Designing an antibody against Pseudomonas ribosomal protein L7/L12

A tryptophan on a helix marks this site on Pseudomonas ribosomal protein L7/L12, which also takes in strands, loops and several acidic side chains. The binder is an antibody Fv, numbered sequentially along each chain. All structures and binding changes here are computed, not measured.

Target: MHSDNPNYASENNLYAVWLDSVGPDLIAVIAAVRELTGLPFGDAKALVESAPVAIATEISKDTADWAKARLEQARAQASVRPS

Starting design and first running best: VH: EVQLVESGGGLVQPGGSLRLSCAASGFTISNSLMNWVRQAPGKGLEWVGEILNEVLKYTTHYAESVKGRFTISRDDSKNSLYLQMNSLKTEDTAVYYCARGPTIGVGKPEPGVYNYPWGQGTTVTVSS VL: DIVMTQTPLSLSVTPGQPASISCKSSQSALGDAGNMYLNWVLQKPGQSPQRLIYEVSKRDSGVPDRFSGSGSGTDFTLKISRVEAEDVGVYYCMQRGQGTTFGQGTKLEIK

Computed backbone of the complex, before any changes:
Amino acid sequence: MHSDNPNYASENNLYAVWLDSVGPDLIAVIAAVRELTGLPFGDAKALVESAPVAIATEISKDTADWAKARLEQARAQASVRPS
Amino acid sequence: EVQLVESGGGLVQPGGSLRLSCAASGFTISNSLMNWVRQAPGKGLEWVGEILNEVLKYTTHYAESVKGRFTISRDDSKNSLYLQMNSLKTEDTAVYYCARGPTIGVGKPEPGVYNYPWGQGTTVTVSS
Amino acid sequence: DIVMTQTPLSLSVTPGQPASISCKSSQSALGDAGNMYLNWVLQKPGQSPQRLIYEVSKRDSGVPDRFSGSGSGTDFTLKISRVEAEDVGVYYCMQRGQGTTFGQGTKLEIK
């Protein structure tokens, strides 16, 4: 997948965070997704309504874990996957 | 091997129009948000606008300075991004770059580009 | 829109010495999520811009470890522990958390 260079592979281990399901509070999830994507409200809403969907990609593991927790704070189901 | 190549720059009169193209090779733009950024002579970088991907219905957003005059489009089947510039002003004189943005809204990540490549730029000069 | 303010706008450094560049945003873009979208971009003389740092502190592939980024909230810093001749150029901070905006740029020169 990546080159044999350990530094390159280490710096390029990137993840995606997925919105797996919206849960009971659509507005809270849209707000969280807007925070995580930088999208205006209408685009964030469209993305949320496309769930299950990747809402951030090409991010570090620690940032993906944080983003997952942010989505769960909004009562959504979320997962972190290798990118 | 990953490249973005802009073209279509040139000399144009105020009030005129110009269409820039950006061709991608070594990766597929279809899943990426794409950007235009410009740099006036001797000045810093200025974001011009973006176009989202198919899942976000190719929605566009623009800097206030170009809104209503510039239109971004893309043709994913040709792996290309476009900037239509109308009602050009002397302050639009700049080098114009296309740049890859993040990939969002895809069901499976595309294999590919782990950095945010920029093209080499194409020069637009607006003068009488 | 969020305004990104860089200081200094110009920096002249003796080779081997450290350099530090500050970037302040006019407001915290998306609270803690703002860390996802704070990048540093370098434009070397005669070249197109290239990303140096992403997510505040993560170095892109091939970027030497003498470059480090830090910060949170509205205050961010790029440091070069030992400036080399190849480091000359203009450094921009960039945020994508609320629209996309660049700082004014900091020109780094060798003294």
């Amino acid at each position: 997948m990546h080159s044999d260079n350990p530094n390159y592979a280490s710096e390029n281990n990137l993840y995606a965070v997925w919105l797996d399901s919206v849960g009971p509070d659509l507005i809270a999830v849209i707000a969280a997704v807007r925070e995580l994507t930088g999208l205006p409200f209408g685009d964030a809403k469209a993305l949320v309504e496309s769930a299950p969907v990747a809402i951030a990609t090409e991010i570090s593991k620690d940032t993906a874990d944080w983003a997952k927790a942010r989505l769960e704070q909004a009562r959504a189901q979320a997962s972190v996957r290798p990118s | 091997e990953v490249q973005l190549v802009e073209s279509g720059g040139g000399l144009v009169q105020p009030g005129g129009s110009l269409r820039l193209s950006c061709a991608a090779s070594g990766f597929t733009i279809s899943n990426s948000l794409m950007n235009w950024v410009r740099q006036a002579p001797g000045k810093g970088l200025e974001w011009v606008g973006e176009i989202l991907n198919e899942v976000l219905k190719y929605t566009t957003h623009y800097a206030e300075s170009v809104k209503g005059r510039f239109t971004i489009s893309r043709d994913d089947s040709k792996n290309s991004l476009y900037l239509q510039m109308n009602s050009l002003k002397t302050e639009d004189t700049a080098v114009y770059y296309c740049a890859r943005g993040p990939t969002i809204g895809v069901g499976k990540p595309e294999p590919g580009v782990y950095n945010y490549p920029w093209g080499q730029g194409t020069t637009v000069t607006v003068s009488s | 829109d969020i305004v990104m303010t860089q200081t200094p706008l110009s920096l002249s450094v003796t080779p081997g010495q450290p350099a530090s560049i500050s970037c302040k945003s006019s407001q915290s873009a998306l609270g803690d999520a703002g860390n996802m979208y704070l990048n540093w971009v370098l434009q070397k003389p005669g070249q197109s811009p290239q990303r140096l740092i992403y997510e505040v502190s993560k170095r892109d592939s091939g970027v030497p470890d003498r470059f480090s980024g830090s910060g949170s909230g509205t205050d961010f810093t790029l440091k070069i522990s030992r400036v080399e001749a190849e480091d000359v150029g203009v450094y921009y901070c960039m945020q994508r958390g609320q629209g996309t905006t660049f700082g004014q740029g900091t020109k780094l020169e060798i003294k």

1. Problem: Heavy-chain I104V shortens a CDR-H3 isoleucine that grazes target Leu39 and the strand from Ala54 to Thr57. Is the swap predicted to be neutral for binding? Solution: No, it is strongly detrimental, and the start stays. The variant cannot be placed reliably on the target. The missing methyl group may fill space that matters more than its light contacts suggest.

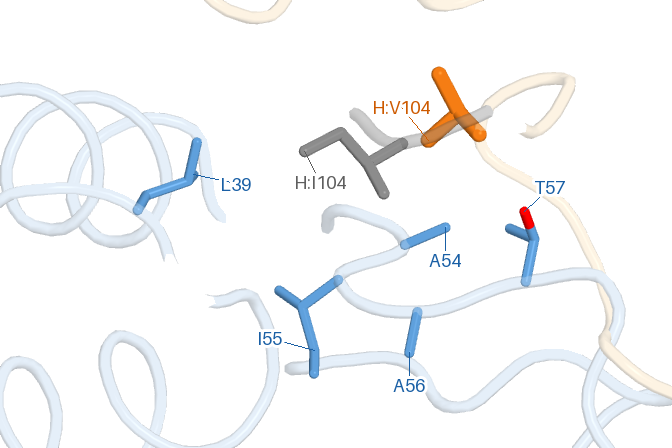
Heavy-chain I104V is laid onto the earlier pose, with the old side chain gray, the new one orange, and target Leu39 and Ala54 to Thr57 blue. These views use one predicted model apiece and draw its polar contacts as dashes; the discussion ignores those that don't recur across predictions.

2. Problem: Light-chain Y37A removes a CDR-L1 tyrosine that rests on target Leu36 and Thr37 and hydrogen-bonds to the Leu36 backbone. What is the predicted binding outcome? Solution: A reduction, so tyrosine stays. No dependable complex emerges, probably because alanine supplies neither the ring's packing surface nor its hydroxyl.

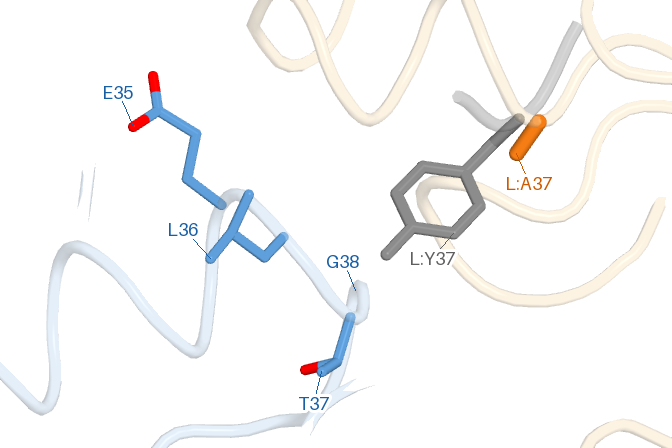
Light-chain Y37A is shown with target Glu35 to Gly38.

3. Problem: Light-chain Y37N puts a small amide in place of that same ring on target Leu36 and Thr37. What verdict would you give it for predicted binding? Solution: Unfavourable; modelled binding goes down, and the swap is dropped. The binding arrangement is uncertain. Asparagine can hydrogen-bond but likely lacks tyrosine's reach and bulk.

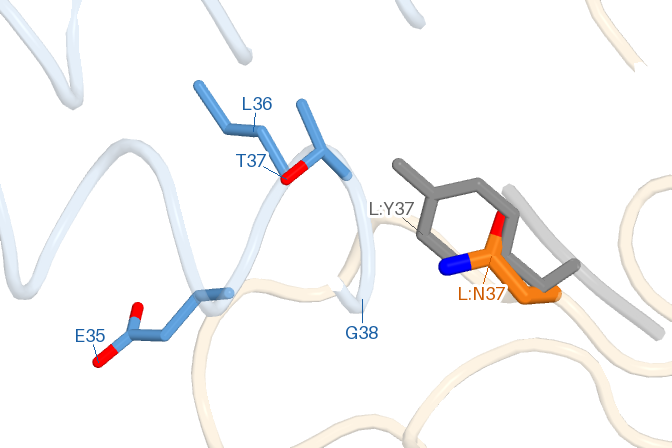
Light-chain Y37N is shown with target Glu35 to Gly38.

4. Problem: Heavy-chain G105E+G107S replaces two CDR-H3 glycines, the first bonded backbone to backbone with target Ala54, the second brushing target Trp18. Light-chain D32L replaces a CDR-L1 aspartate lying against target Trp66. True or false: this variant is predicted to outperform the running best. Solution: False, it underperforms and is set aside. Its placement is unresolved. Glutamate might disturb the backbone pairing, but no swap is isolated.

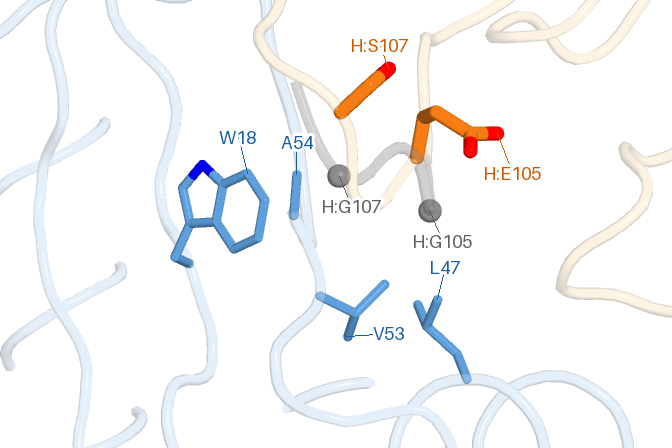
Heavy-chain G105E+G107S is shown with target Trp18, Leu47, Val53 and Ala54.

5. Problem: Light-chain G97N adds a side chain in CDR-L3, where glycine just reaches target Gly38. Is it tolerated without loss of predicted affinity? Solution: No, the computed loss is large, and glycine stays. No trustworthy complex results, and that faint original contact does not explain why.

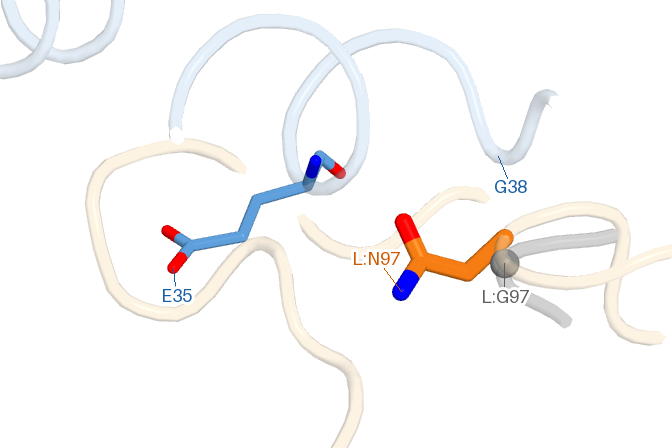
Light-chain G97N is laid onto the earlier pose beside target Glu35 and Gly38.

6. Problem: Heavy-chain Y114H changes a CDR-H3 ring on target Leu14. Light-chain D32R+A33F changes two CDR-L1 residues against target Trp66, the alanine also meeting Glu35 and Leu36. Is the combination neutral for predicted binding? Solution: No, it is highly beneficial and becomes the running best. His114 keeps the target Leu14 contact, Arg32 lies on target Trp66 and forms a salt bridge with Asp62, and Phe33 covers target Glu35 and Leu36. The binder shifts: heavy-chain Thr103 bonds more extensively with target Thr57, while light-chain Tyr37 leaves target Leu36. A positive charge plausibly suits this acidic helix, though the three swaps share the credit.

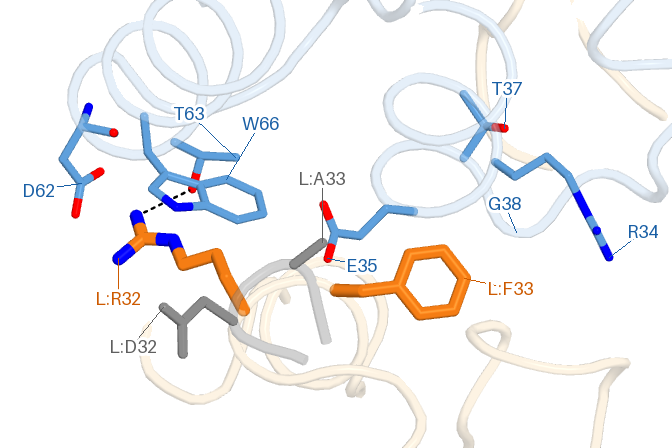
Light-chain D32R+A33F is shown with target Glu35, Thr37, Asp62 and Trp66.

7. Problem: Light-chain R96A truncates a CDR-L3 arginine in slight contact with target Thr37. What binding outcome is expected? Solution: A large reduction, so arginine stays. The variant finds no convincing position. Arginine may support the neighbouring loops or complement the acidic target; its direct contact explains little.

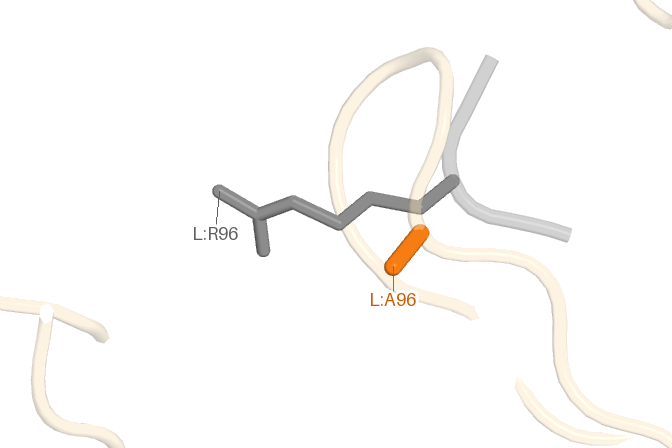
Light-chain R96A is shown with no target residue near enough to draw.

8. Problem: Heavy-chain V106S replaces a CDR-H3 valine that pairs with the target Ala54 backbone and leans on Thr57. Light-chain R32W+E55N replaces the arginine at target Asp62 and Trp66, and a CDR-L2 glutamate hydrogen-bonded to target Ser60 and Thr63. What is your verdict on predicted binding? Solution: Unfavourable; it falls sharply, and none is kept. The binder moves, with Trp32 against target Leu36 and Trp66 and backbone-bonded to Glu35 and Leu36. Ser106 and Asn55 only skim the target, so the lost hydrogen bonds and valine packing probably outweigh the gains.

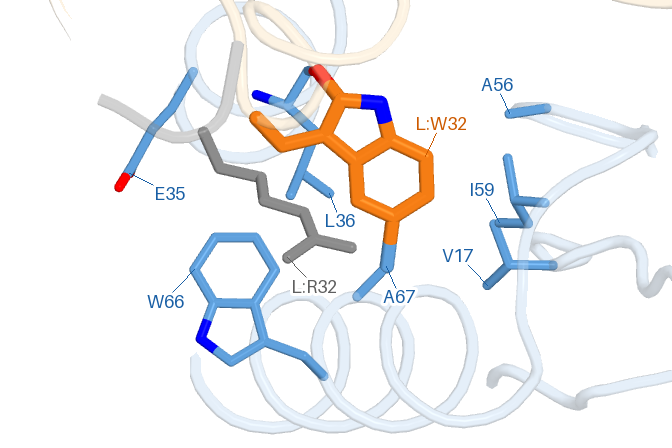
Light-chain R32W is shown near target Glu35, Leu36 and Trp66, with the old binder laid onto the new pose.

9. Problem: Heavy-chain L56G+T103N+V113I changes a CDR-H2 leucine seated on target Leu39 and Leu47, plus CDR-H3 residues hydrogen-bonded to target Thr57 and Glu58, respectively. True or false: this variant should beat the running best in modelled binding. Solution: False, it falls far short and is discarded. There is no reliable structure to inspect. Losing leucine's hydrophobic contact is one plausible cause among the three swaps.

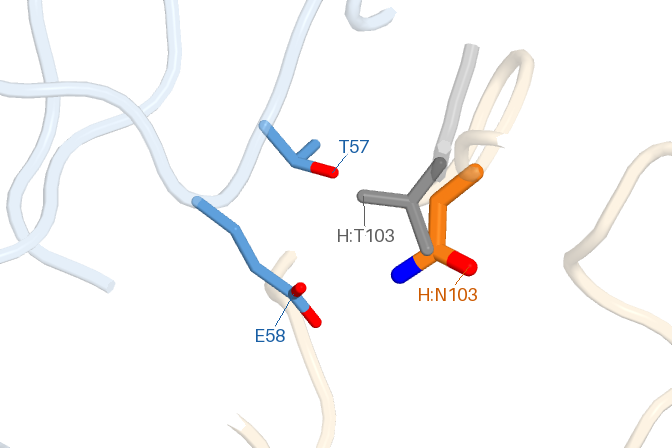
Heavy-chain T103N is shown with target Thr57 and Glu58.

10. Problem: Heavy-chain L56Y alone replaces the leucine on target Leu39 and Leu47 with an aromatic residue. Is it tolerated without loss of predicted affinity? Solution: No, computed affinity drops steeply, and leucine stays. No clear binding mode appears. This hydrophobic patch seems to fit leucine better than a longer, rigid ring with a polar tip.

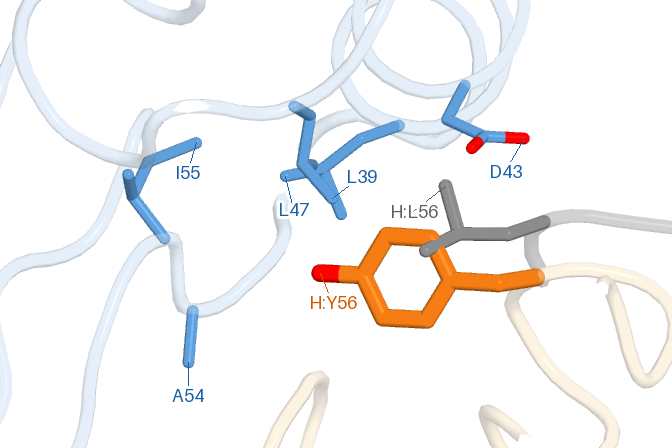
Heavy-chain L56Y is shown with target Leu39, Asp43 and Leu47.

11. Problem: Heavy-chain V106Q replaces the valine at target Ala54 and Thr57 with a longer, polar residue. Is this neutral as far as predicted binding goes? Solution: No, it is very detrimental, and valine stays. Gln106 merely brushes target Trp18, Val53 and Ala54, and heavy-chain Gly105 loses its backbone bond to target Ile55. Branched valine favours an extended backbone and likely steadies this pairing, which also fits the serine variant.

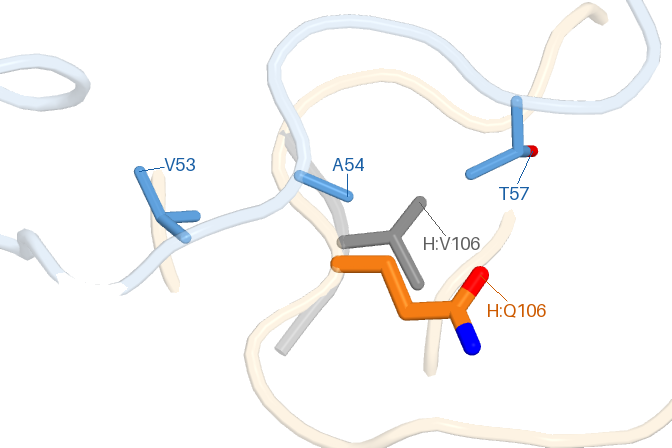
Heavy-chain V106Q is shown with target Val53, Ala54 and Thr57.

12. Problem: Heavy-chain G107K adds a long, positive side chain where CDR-H3 grazes target Trp18 and Val53. What is the predicted binding outcome? Solution: An improvement, giving a new running best. Lys107 hydrogen-bonds to the backbone of target Ser50 and Pro52. Its reach probably lets it engage the carbonyls there, outweighing a lost contact between light-chain Tyr37 and target Thr37.

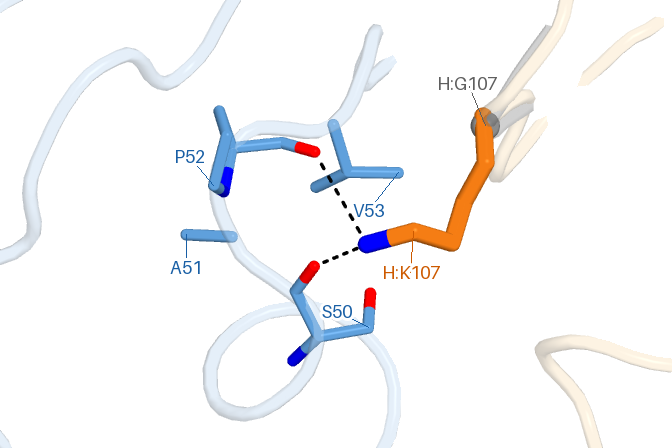
Heavy-chain G107K is shown with target Ser50 to Val53.

13. Problem: Heavy-chain G105I enlarges the glycine paired with the backbone of target Ala54 and Ile55. In CDR-L2, light-chain K58T+D60S replaces a lysine salt-bridged to target Asp62 and an aspartate skimming target Asn12. What verdict does predicted binding earn? Solution: Unfavourable; it drops greatly, and the running best stands. The complex is poorly defined. Crowding at the strand or loss of the charge pair could be responsible.

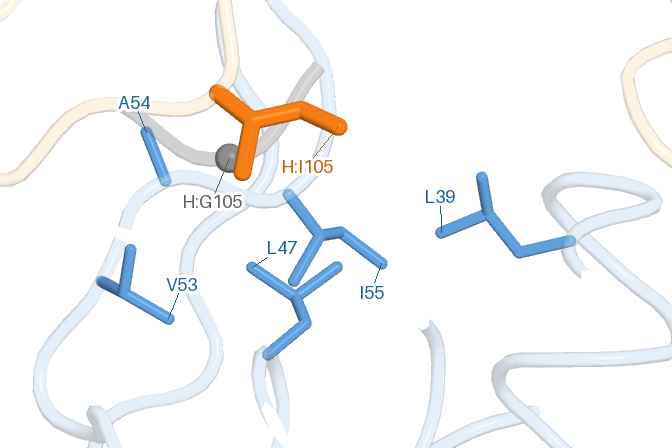
Heavy-chain G105I is shown with target Leu39, Leu47, Ala54 and Ile55.

14. Problem: Heavy-chain V55L lengthens a CDR-H2 valine lightly touching target Ala46, Leu47 and Ser50. Light-chain Y54N+Q98S changes a framework tyrosine grazing target Asn12 and Leu14, and a CDR-L3 glutamine with no lasting contact. True or false: the variant is expected to bind better than the running best. Solution: False, it underperforms and is dropped. Leu55 settles against target Leu47 and Ser50, Ser98 brushes target Gly38, and light-chain Asn54 disengages. Losing the tyrosine may cost more than the added packing returns.

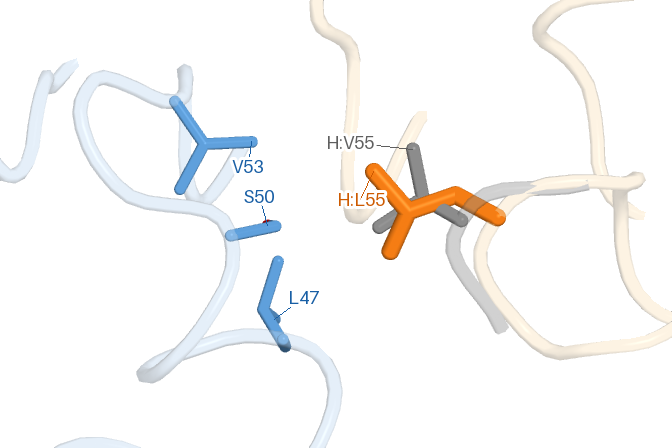
Heavy-chain V55L is shown with target Leu47, Ser50 and Val53.

15. Problem: Heavy-chain T103N+V113D changes the threonine bonded to target Thr57 and a valine now just touching target Leu14 and Glu58. Light-chain G97H replaces a glycine grazing target Thr37. Is the set tolerated without loss of predicted affinity? Solution: Yes, computed affinity even improves, and all three carry forward. Asn103 still bonds to target Thr57, Asp113 makes no persistent contact, and His97 rests on target Gly38 and hydrogen-bonds to the Glu35 backbone. Light-chain Arg96 gains a bond to the target Thr37 backbone, and heavy-chain Tyr116 meets target Glu58. Histidine may offer a fit that asparagine at light-chain 97 lacks, though its effect is not isolated.

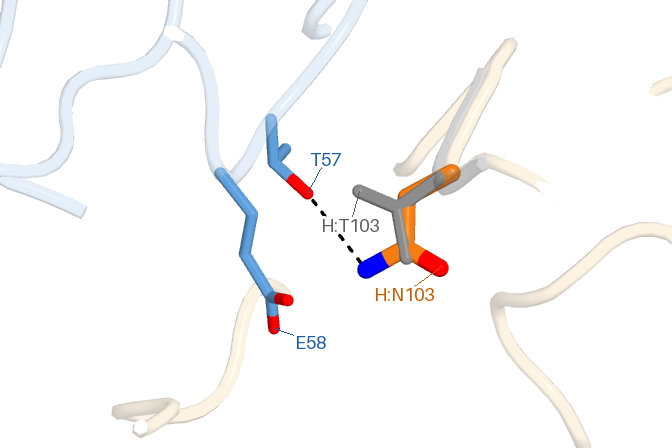
Heavy-chain T103N is shown with target Thr57 and Glu58.

16. Problem: Heavy-chain V55A+V106G trims the valine skimming the target's Leu47 region and the valine at target Ala54 and Thr57. Light-chain H97G removes the ring at target Glu35 and Gly38. What is the modelled binding outcome? Solution: A large reduction, so none is kept. Gly106 retains its backbone bond but loses target Thr57, heavy-chain Ala55 falls out of contact, and Gly97 only grazes target Gly38. Backbone pairing apparently needs side-chain support.

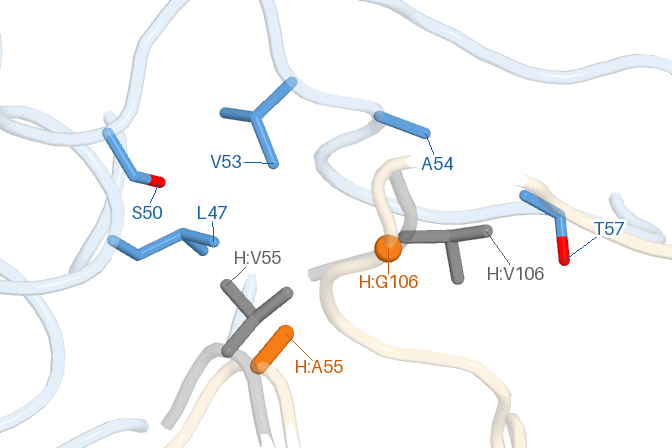
Heavy-chain V55A+V106G is shown with target Leu47, Ser50, Ala54 and Thr57.

17. Problem: Heavy-chain Y116H shrinks a CDR-H3 ring that lies against target Glu58 and hydrogen-bonds to it. What verdict would you give for predicted binding? Solution: Neutral; it is about flat, and the running best stays. His116 scarcely reaches target Glu58, suggesting that the tyrosine's contact adds little.

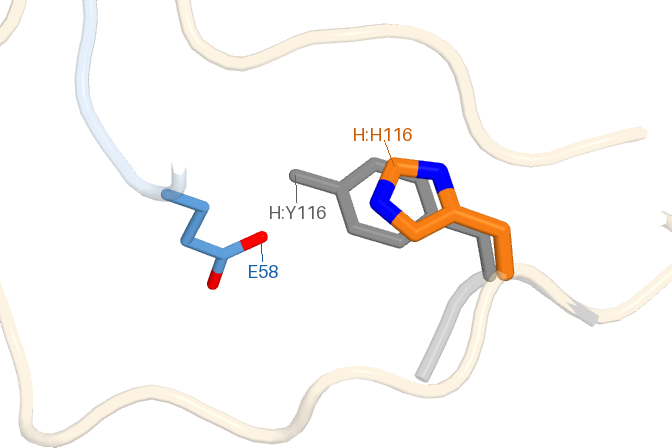
Heavy-chain Y116H is shown with target Glu58.

18. Problem: Heavy-chain P111G replaces a CDR-H3 proline with no regular target contact. Light-chain Y37R+E55H replaces the tyrosine, now back on target Thr37, and the glutamate bonded to target Ser60 and Thr63 near like-charged Asp62. True or false: this variant is predicted to outperform the running best. Solution: False, it does far worse and is discarded. Gly111 and Arg37 hold no stable contact, His55 brushes target Glu58, and heavy-chain Ile104 leaves target Thr37. Lost bonds and packing likely outweigh any relief of repulsion, and a looser loop may contribute.

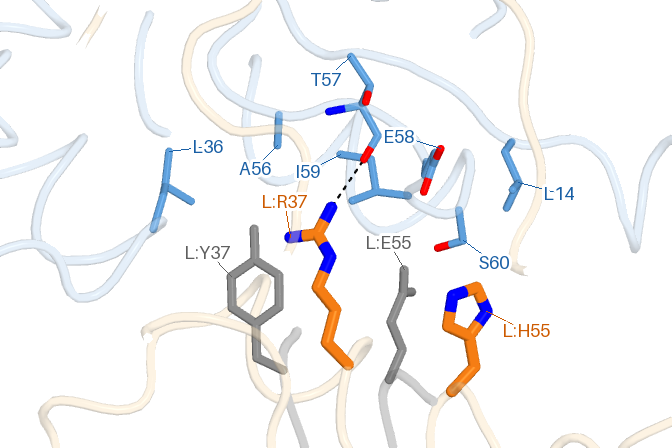
Light-chain Y37R+E55H is shown with target Leu36, Glu58, Ile59 and Ser60.

The overall best is variant 15, predicted to bind far better than the start, with a confidently modelled interface. It carries heavy-chain T103N+G107K+V113D+Y114H and light-chain D32R+A33F+G97H.

Final design: VH: EVQLVESGGGLVQPGGSLRLSCAASGFTISNSLMNWVRQAPGKGLEWVGEILNEVLKYTTHYAESVKGRFTISRDDSKNSLYLQMNSLKTEDTAVYYCARGPNIGVKKPEPGDHNYPWGQGTTVTVSS VL: DIVMTQTPLSLSVTPGQPASISCKSSQSALGRFGNMYLNWVLQKPGQSPQRLIYEVSKRDSGVPDRFSGSGSGTDFTLKISRVEAEDVGVYYCMQRHQGTTFGQGTKLEIK

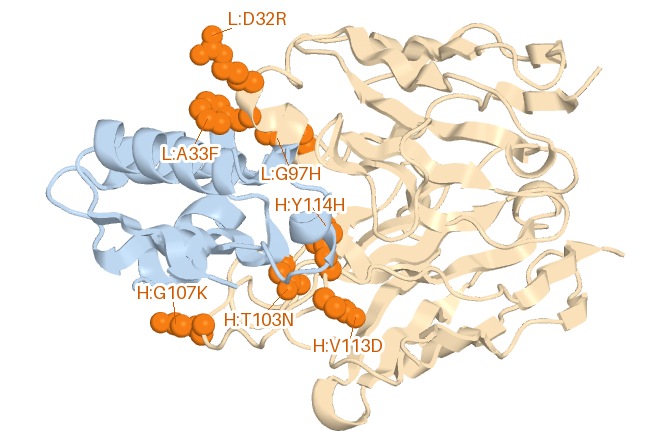
The final complex shows the target in pale blue, the binder in pale orange, and side chains differing from the start as orange spheres.

The predictions favour a CDR-H3 that pairs with the target strand from Ala54 to Thr57. On the heavy chain, that means a hydrogen-bonding residue at 103, isoleucine at 104, probably glycine at 105, and branched valine at 106, with Lys107 reaching the backbone of target Ser50 and Pro52. Heavy-chain Leu56 suits the patch at target Leu39 and Leu47, while heavy-chain 116 accepts tyrosine or histidine.

On the light chain, they favour keeping Tyr37 and Arg96 beside target Thr37. Combined swaps also support Arg32 and Phe33 around target Trp66, His97 at target Glu35, Glu55 bonding to target Ser60 and Thr63, and Lys58 opposite target Asp62. They argue against shortening heavy-chain Ile104 or light-chain Tyr37 and Arg96, making heavy-chain 106 polar, or placing tyrosine at heavy-chain 56 or asparagine at light-chain 97. Even a residue in faint contact can be costly to change.